# Designing a minibinder for a U2A'/phosphoprotein 32 family protein

The target is a U2A'/phosphoprotein 32 family A C-terminal domain-containing protein from Clupeocephala.

Target sequence: MVKLSAELIEQAAQYTNPVRDRELDLRGYKIPVLENLGATLDQFDTIDFSDNEVRKLDGFPLLKRLKTLLMNNNRICRIGENLEQSLPDLRELVLTNNSIQELTCSTVLSACSLLKNPVTNKKHYRLYVINKIPQIRVLDFQKVKLKVKSDPRTRSQTRWVPTCCCPVCFY

Starting binder: MTREELEEIANEVLAAFEEAGYEPASEYQYNDQKLAEAVKRSEDDVFLIRVMYSEKMGQVDIIQSFVGTSDDPKYVEFDQTR

Folding the sequences together gives this model.
Amino acid sequence: MVKLSAELIEQAAQYTNPVRDRELDLRGYKIPVLENLGATLDQFDTIDFSDNEVRKLDGFPLLKRLKTLLMNNNRICRIGENLEQSLPDLRELVLTNNSIQELTCSTVLSACSLLKNPVTNKKHYRLYVINKIPQIRVLDFQKVKLKVKSDPRTRSQTRWVPTCCCPVCFY
Amino acid sequence: MTREELEEIANEVLAAFEEAGYEPASEYQYNDQKLAEAVKRSEDDVFLIRVMYSEKMGQVDIIQSFVGTSDDPKYVEFDQTR
């Protein structure tokens, strides 16, 4: 296990990607906990934490510039409650191959991947996620069609609305 | 898999992306594990296709990252001259 220190952040590879966004490459360091990310100086549009050992998606300072988090192949079981407050412009969260069983809080995202997470085993999984993240445009690398209400007269049956037991989920 | 085998796979993927009309990234690859990148522009959205080797999983991961909408001035085509 390797501590995510300011020194590691300073030594990590960084570059400008093909769409002119700045990226920080923190892949494959065996990092167990997100911390010290103030050392990025809020200079990155994307941070790649893939191939680490992170268990919780939390511990962020205020990072206004950050739009994309790549978290593939970690051990994340929980998305932190205050993620939207710390990352106000976050648009994409890629969590392929983690340990998420349910979404307890919603965030405002345009794109998300939950492939290879236990949550994908839920009945009506895509509708469940769309109800939690209503502004999502791409889920699991596939476009989300325009929202369609369940309407007996249309007979299209495009979506099954999941029953949500959490009071927070109804607004 | 060897690095040479991974590079062959990445080259095959990039050739397929070029055939599909995607915009391959420049040759400035900073990290050996980032094997290839291409910009995919659809009618509504812009994506960055990332081809990454995962040492932890021993596999090649292909990630279609959402960048933004096609009408966003920041993401209008970057090769504007002829």
């Amino acid at each position: 296990m390797v501590k995510l220190s300011a020194e590691l952040i300073e030594q990590a590879a960084q570059y400008t990607n093909p769409v002119r966004d700045r990226e920080l490459d923190l892949r494959g360091y065996k990092i167990p906990v997100l911390e010290n990310l103030g050392a990025t100086l809020d200079q990155f549009d994307t941070i790649d934490f893939s191939d680490n050992e992170v268990r919780k998606l939390d511990g962020f300072p205020l990072l206004k510039r950050l739009k994309t988090l790549l978290m593939n192949n970690n051990r994340i079981c929980r998305i932190g409650e205050n993620l939207e407050q710390s990352l106000p412009d976050l648009r994409e969260l890629v969590l392929t191959n983690n340990s998420i069983q349910e979404l307890t809080c919603s965030t405002v995202l345009s794109a998300c991947s939950l492939l290879k997470n236990p949550v994908t085993n839920k009945k009506h999984y895509r509708l469940y996620v769309i109800n939690k993240i209503p502004q999502i445009r791409v889920l699991d690398f596939q476009k989300v069609k325009l929202k369609v209400k369940s309407d007996p007269r249309t007979r299209s049956q495009t979506r099954w609305v999941p029953t949500c037991c959490c009071p927070v989920c109804f607004y | 898999m060897t690095r040479e085998e991974l590079e062959e796979i990445a080259n095959e993927v990039l050739a397929a992306f070029e055939e599909a009309g995607y915009e391959p990234a420049s040759e400035y690859q900073y990290n050996d594990q980032k094997l290839a990148e291409a910009v995919k522009r659809s009618e509504d959205d812009v994506f960055l296709i990332r081809v990454m080797y995962s040492e932890k999983m021993g596999q090649v991961d292909i990630i279609q990252s959402f960048v933004g909408t096609s009408d966003d001035p920041k993401y209008v085509e970057f090769d504007q001259t002829r």

All structures and binding outcomes here are computed, and none has been checked by experiment.

## Variant 1

What happens when the binder changes N to D at position 31 and E to A at position 55?

Result: The pair is predicted to impair binding, and the starting design remains the running best. Strand residue N31 hydrogen-bonds to target D25, whereas D31 loses that bond and may be repelled by the like charge. Loop residue E55 only grazes target D51, and A55 makes no lasting contact. The pose also shifts.

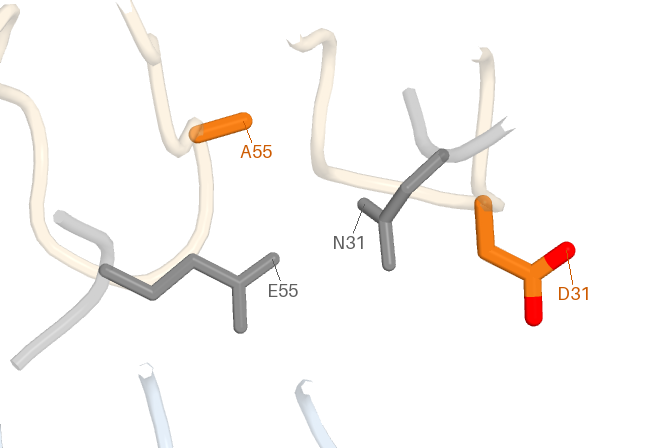
The substitutions at 31 and 55, old binder overlaid on the new pose, with old side chains gray, new ones orange and no target residues (otherwise blue) near enough to draw. Dashes in these pictures mark polar contacts in a single prediction; the description keeps to bonds found in a majority of the models.

## Variant 2

How does the third strand respond to R to L at position 50 and Y to V at position 53?

Result: This variant scores far below the running best and cannot be placed reliably on the target. R50 forms a salt bridge with target E23 and rests against target L70, while Y53 makes a backbone hydrogen bond to target R27. Leucine cannot form that bridge, a plausible cause, though V53 may contribute.

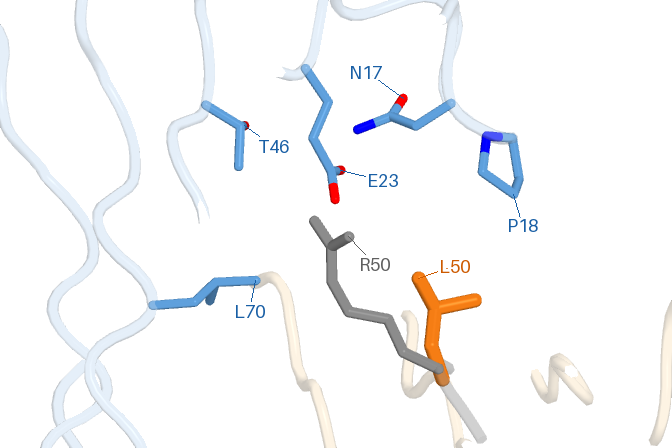
R to L at position 50, with target N17, P18, E23, T46 and L70.

## Variant 3

What follows from D to N at position 32, in a loop, and G to D at position 58, in the fourth strand?

Result: Binding is predicted to improve, and both substitutions enter the running best. Neither position touches the target steadily before or after. The only new proximity is between the like charges of binder K56 and target R75, so the contacts do not explain the gain.

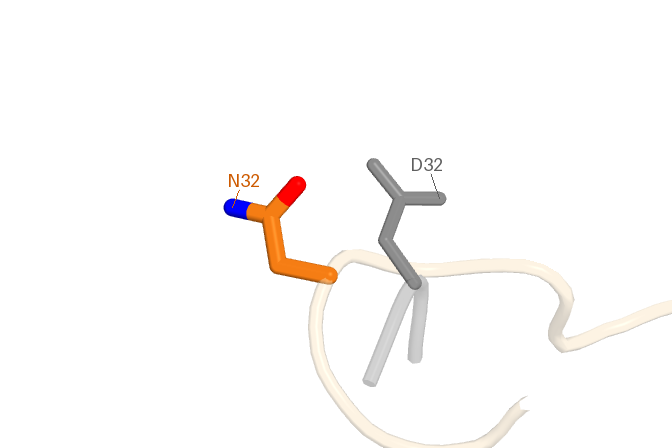
D to N at position 32, old binder overlaid on the new pose, with no target residue in range.

## Variant 4

What is the effect of K to Y at position 56?

Result: The substitution is predicted to impair binding. From its loop, K56 lies against target D51, hydrogen-bonds to the backbone of target N52 and N73, and forms a salt bridge with target E53. Y56 merely brushes target D51 and R75. Lysine's flexible, positively charged side chain apparently suits this acidic patch better than a neutral ring.

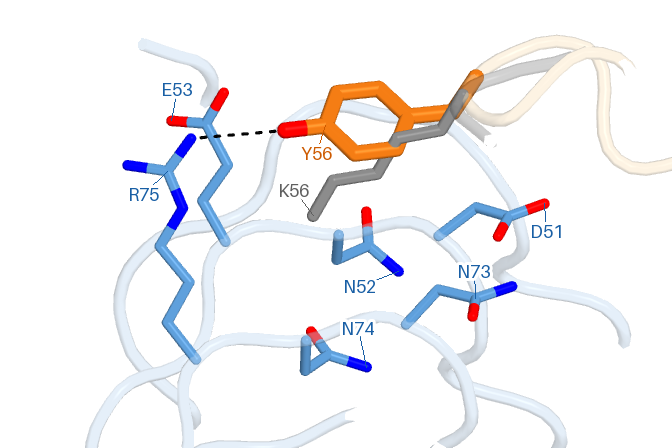
K to Y at position 56, with target D51, N52, E53, N73, N74 and R75.

## Variant 5

Does N to E at position 11, in the helix, matter?

Result: The variant scores about level with the running best and is not kept. Neither side chain engages the target. A backbone hydrogen bond appears between binder S70 and target R137, without evident benefit.

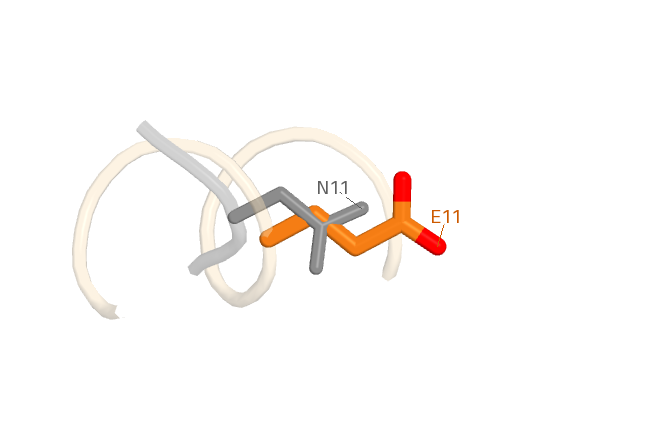
N to E at position 11, with no target residue nearby.

## Variant 6

How does the binder fare with K to R at position 56 and M to Y at position 57?

Result: Together they are predicted to impair binding severely. Yet R56 keeps the salt bridge to target E53 and the bonds to the backbone of target N52 and N73, adding one to that of D51. Y57 rests on target N73, as M57 does. The contacts leave the loss unexplained, although the loop may accommodate bulkier residues poorly.

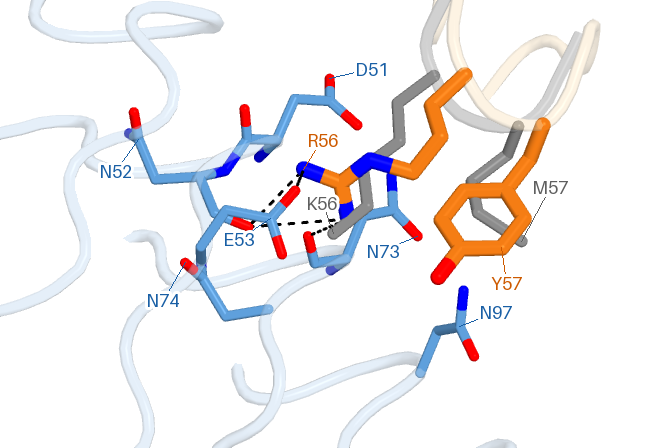
The substitutions at 56 and 57, with target D51, N52, E53, N73, N74 and N97.

## Variant 7

What comes of S to N at position 54 and P to A at position 73?

Result: The design scores far below the running best, with no dependable pose. Strand residue S54 hydrogen-bonds to target D51 and N73, and the binder's loop residue P73 sits against target V138. Asparagine may be too long for serine's site, or alanine may loosen the loop.

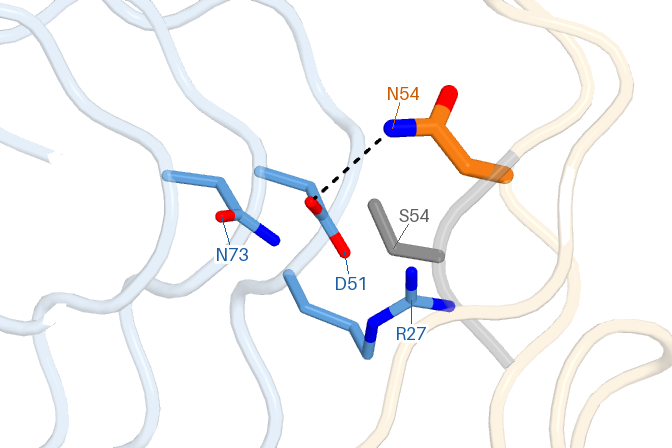
S to N at position 54, with target R27, D51 and N73.

## Variant 8

What does M to Q at position 52, in the third strand, do?

Result: Predicted binding is essentially unchanged, and M52 stays. Glutamine keeps methionine's packing against target R27 and adds a hydrogen bond to target D48. Meanwhile, binder S54 loses its bond to target N73 and binder K34 approaches the like charge of target R27, so the changes may cancel.

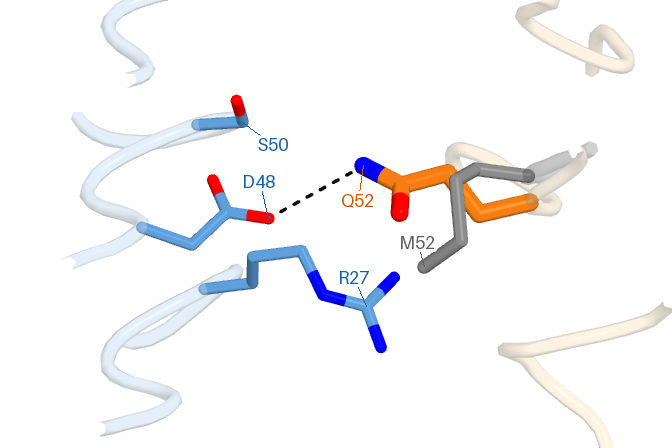
M to Q at position 52, with target R27, D48 and S50.

## Variant 9

What about reversing a helix charge, with E to R at position 18?

Result: The variant scores much like the running best and is set aside. Neither residue makes steady contact with the target, which probably explains the indifference to charge.

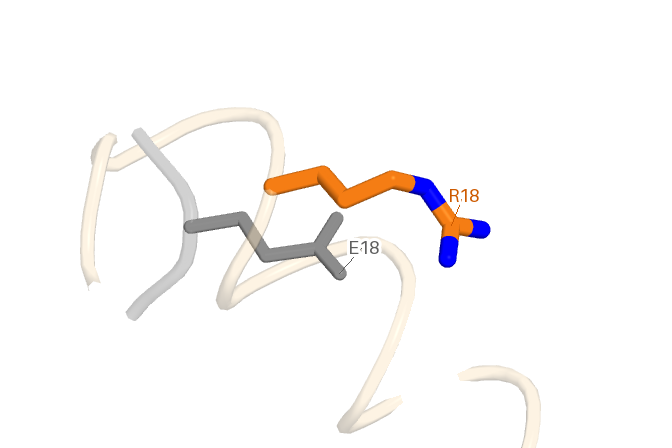
E to R at position 18, with no target residue in range.

## Variant 10

How does V to A at position 39, in the second strand, affect binding?

Result: It is predicted to impair binding. V39 nestles against target P18 and V19, which the shorter alanine hardly reaches. Lost hydrophobic packing is the likely cost, despite new contacts from binder K34 to target E23 and from binder F66 to target V138.

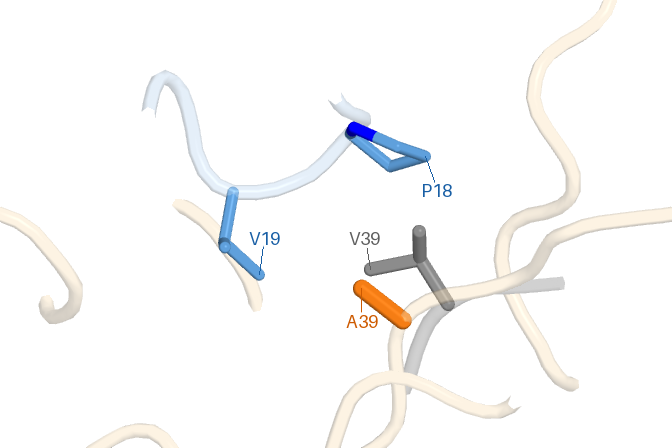
V to A at position 39, with target P18 and V19.

## Variant 11

Further along that strand, what follows from R to I at position 41?

Result: Predicted binding stays about the same, and R41 is retained. Its hydrogen bond to the backbone of target P18 disappears with isoleucine, while binder F66 gains packing against target V138. The bond seems either dispensable or compensated.

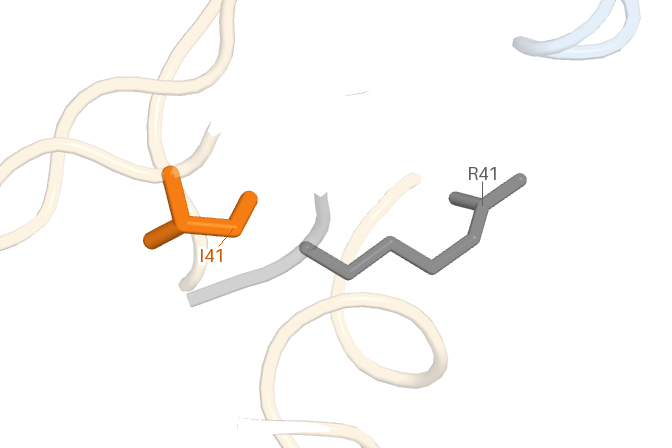
R to I at position 41, old binder overlaid on the new pose, with no target residue close enough to show.

## Variant 12

What happens with K to V at position 56 and T to I at position 81?

Result: The pair scores far below the running best. V56 still touches target D51 but cannot make lysine's hydrogen bonds or salt bridge. Near the binder's end, I81 loses the hydrogen bond from T81 to target K116. The pose shifts, and binder S54 releases target N73. Either substitution could contribute.

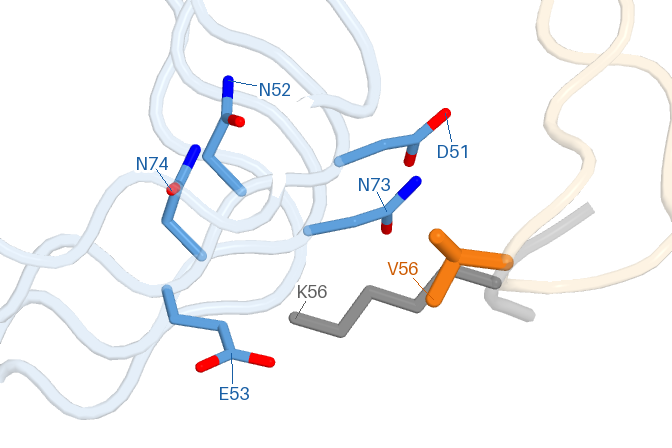
K to V at position 56, with target D51, N52, E53, N73 and N74.

## Variant 13

How does K to Y at position 56 fare alongside P to E at position 73?

Result: The combination is predicted to impair binding greatly. Y56 again loses lysine's polar contacts, only skimming target R75, and the pose moves. E73 rests on target V138, as proline does. Since Y56 alone costs less, E73 probably adds harm, perhaps by relaxing the loop or placing a charge beside a nonpolar surface.

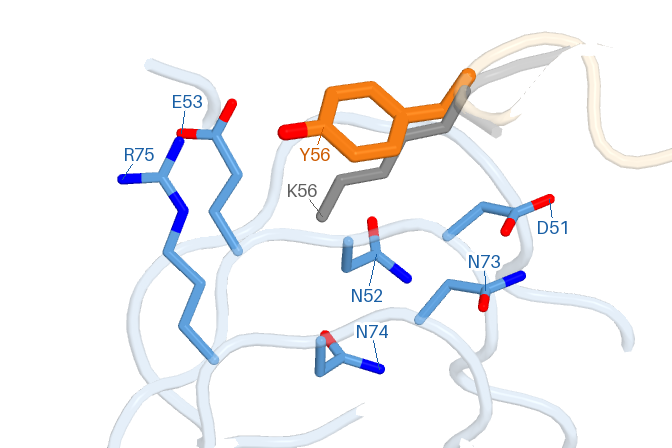
K to Y at position 56, with target D51, N52, E53, N73, N74 and R75.

## Variant 14

What is the outcome of S to A at position 54 and D to P at position 71?

Result: This design scores far below the running best, and its placement is uncertain. Alanine lacks the hydroxyl with which S54 can bond to target D51 and N73. Proline removes the salt bridge between D71 and target R137 and constrains the loop. Their separate effects are unknown.

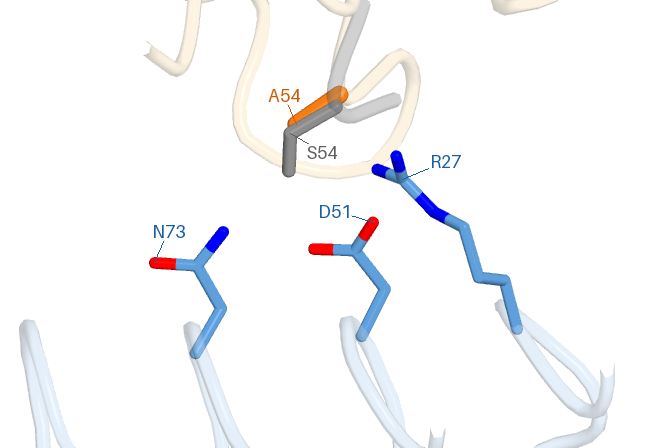
S to A at position 54, with target R27, D51 and N73.

## Variant 15

What do V to Y at position 46 and K to E at position 56 bring?

Result: They are predicted to impair binding sharply, and no trustworthy pose emerges. Strand residue V46 lies against target V19, where tyrosine may be too large. E56 would replace lysine's attraction to target D51 and E53 with repulsion. Both are plausible causes.

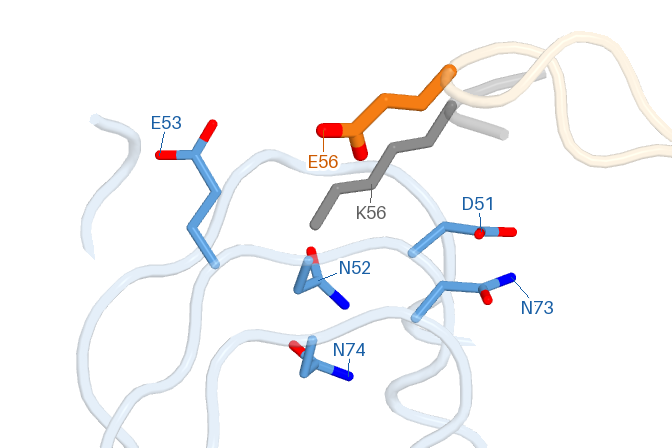
K to E at position 56, with target D51, N52, E53, N73 and N74.

## Variant 16

What does E to F at position 37, in the second strand, change?

Result: It is predicted to improve binding greatly and joins the running best. E37 rests against target P18, yet F37 scarcely touches it. Instead the pose shifts: binder Q29 meets target P18, and binder N31 packs against target Y15 and gains a backbone hydrogen bond to target R27. Binder V39 and M52 leave target P18 and R27, respectively. The benefit seems indirect, perhaps arising from this reseating or from removing a negative charge that, in the starting design, lies near target E23.

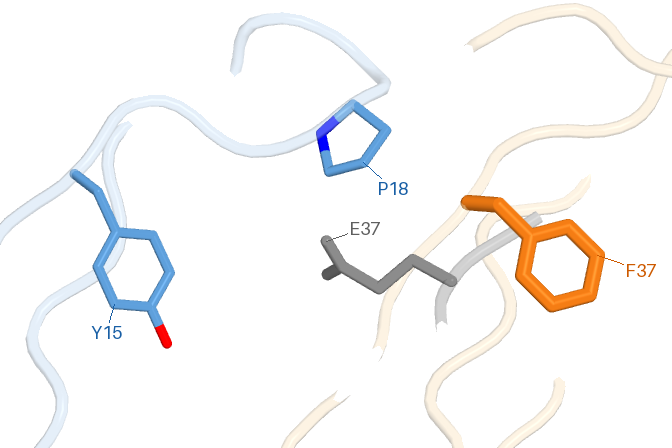
E to F at position 37, with target Y15 and P18.

## Variant 17

How does the same strand take K to H at position 34 and F to Q at position 37?

Result: The variant scores far below the running best and finds no reliable pose. K34 hydrogen-bonds to target Y15 and forms salt bridges with target E23 and D48, which the shorter, mostly neutral histidine is unlikely to sustain. Q37 may also undo the benefit of F37, despite the ring's faint contact with target P18.

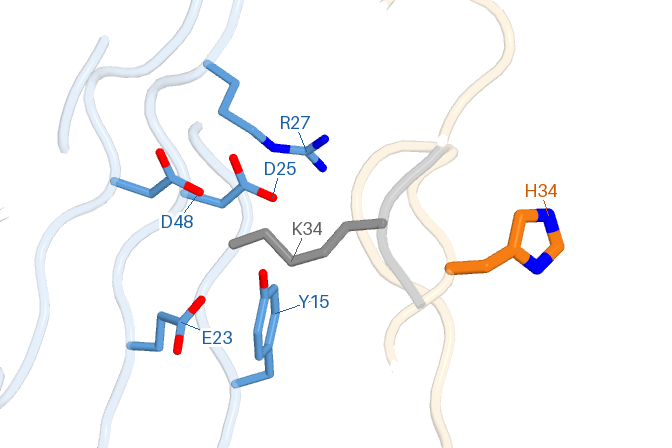
K to H at position 34, overlaid on the earlier pose, with target Y15, E23, D25, R27 and D48.

## Variant 18

What follows from I to W at position 63 and Y to K at position 75?

Result: Binding is predicted to be impaired, so neither is kept. Strand residue I63 fits against target L70, V94 and F141. Tryptophan keeps F141 and hydrogen-bonds to target N72, but leaves L70 and V94. In the loop, K75 loses all of Y75's packing against target V138, F141 and K143. Reduced nonpolar contact at either position could explain the decline.

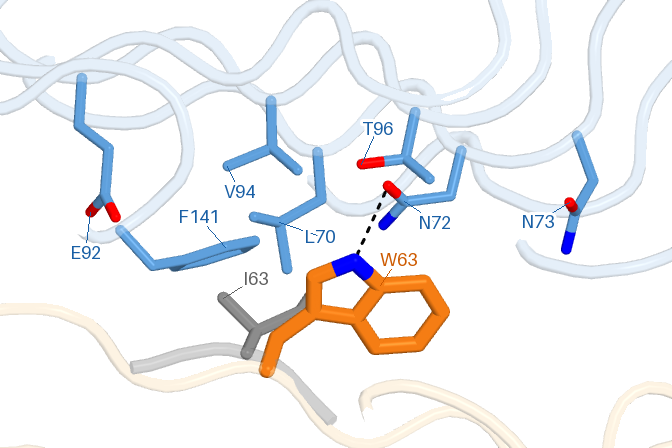
I to W at position 63, with target L70, N72, N73, E92, V94, T96 and F141.

## What the target wants

The best design overall is variant 16, which carries D to N at position 32, E to F at position 37 and G to D at position 58. It scores far above the start, with a confidently modelled interface.

Final binder: MTREELEEIANEVLAAFEEAGYEPASEYQYNNQKLAFAVKRSEDDVFLIRVMYSEKMDQVDIIQSFVGTSDDPKYVEFDQTR

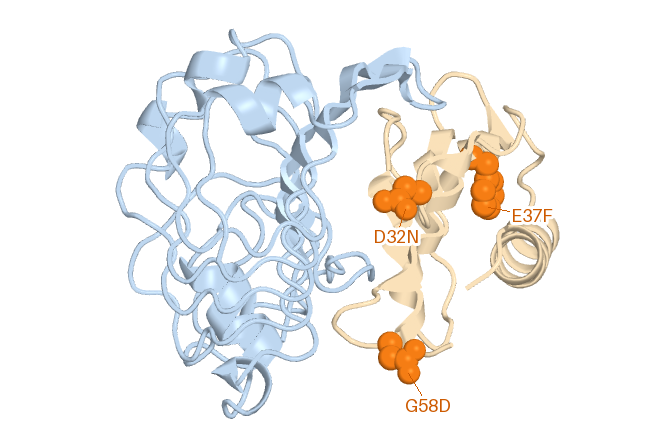
The final complex, with the target pale blue, the binder pale orange and the substituted side chains as orange spheres.

The predictions favor long, positive side chains facing the target's acids: binder K56 at target E53, binder R50 at target E23, and binder K34 at target E23 and D48. They favor a small hydroxyl at binder position 54 for target D51 and N73, a neutral amide at 31, and an acid at 71 for target R137.

Nonpolar packing is favored from binder I63 and Y75 around target F141, along with proline at 73. Phenylalanine is preferred to glutamate at 37, apparently for indirect reasons, and valine to alanine at 39, at least in the earlier pose.

The clearest substitutions to avoid are tyrosine at 56 and alanine at 39, each unfavorable alone. The other cautions rest on paired substitutions and are less certain, but the predictions favor keeping K56 over every replacement tried, preserving the salt bridges, and avoiding extra bulk at 46, 54, 57 and 63.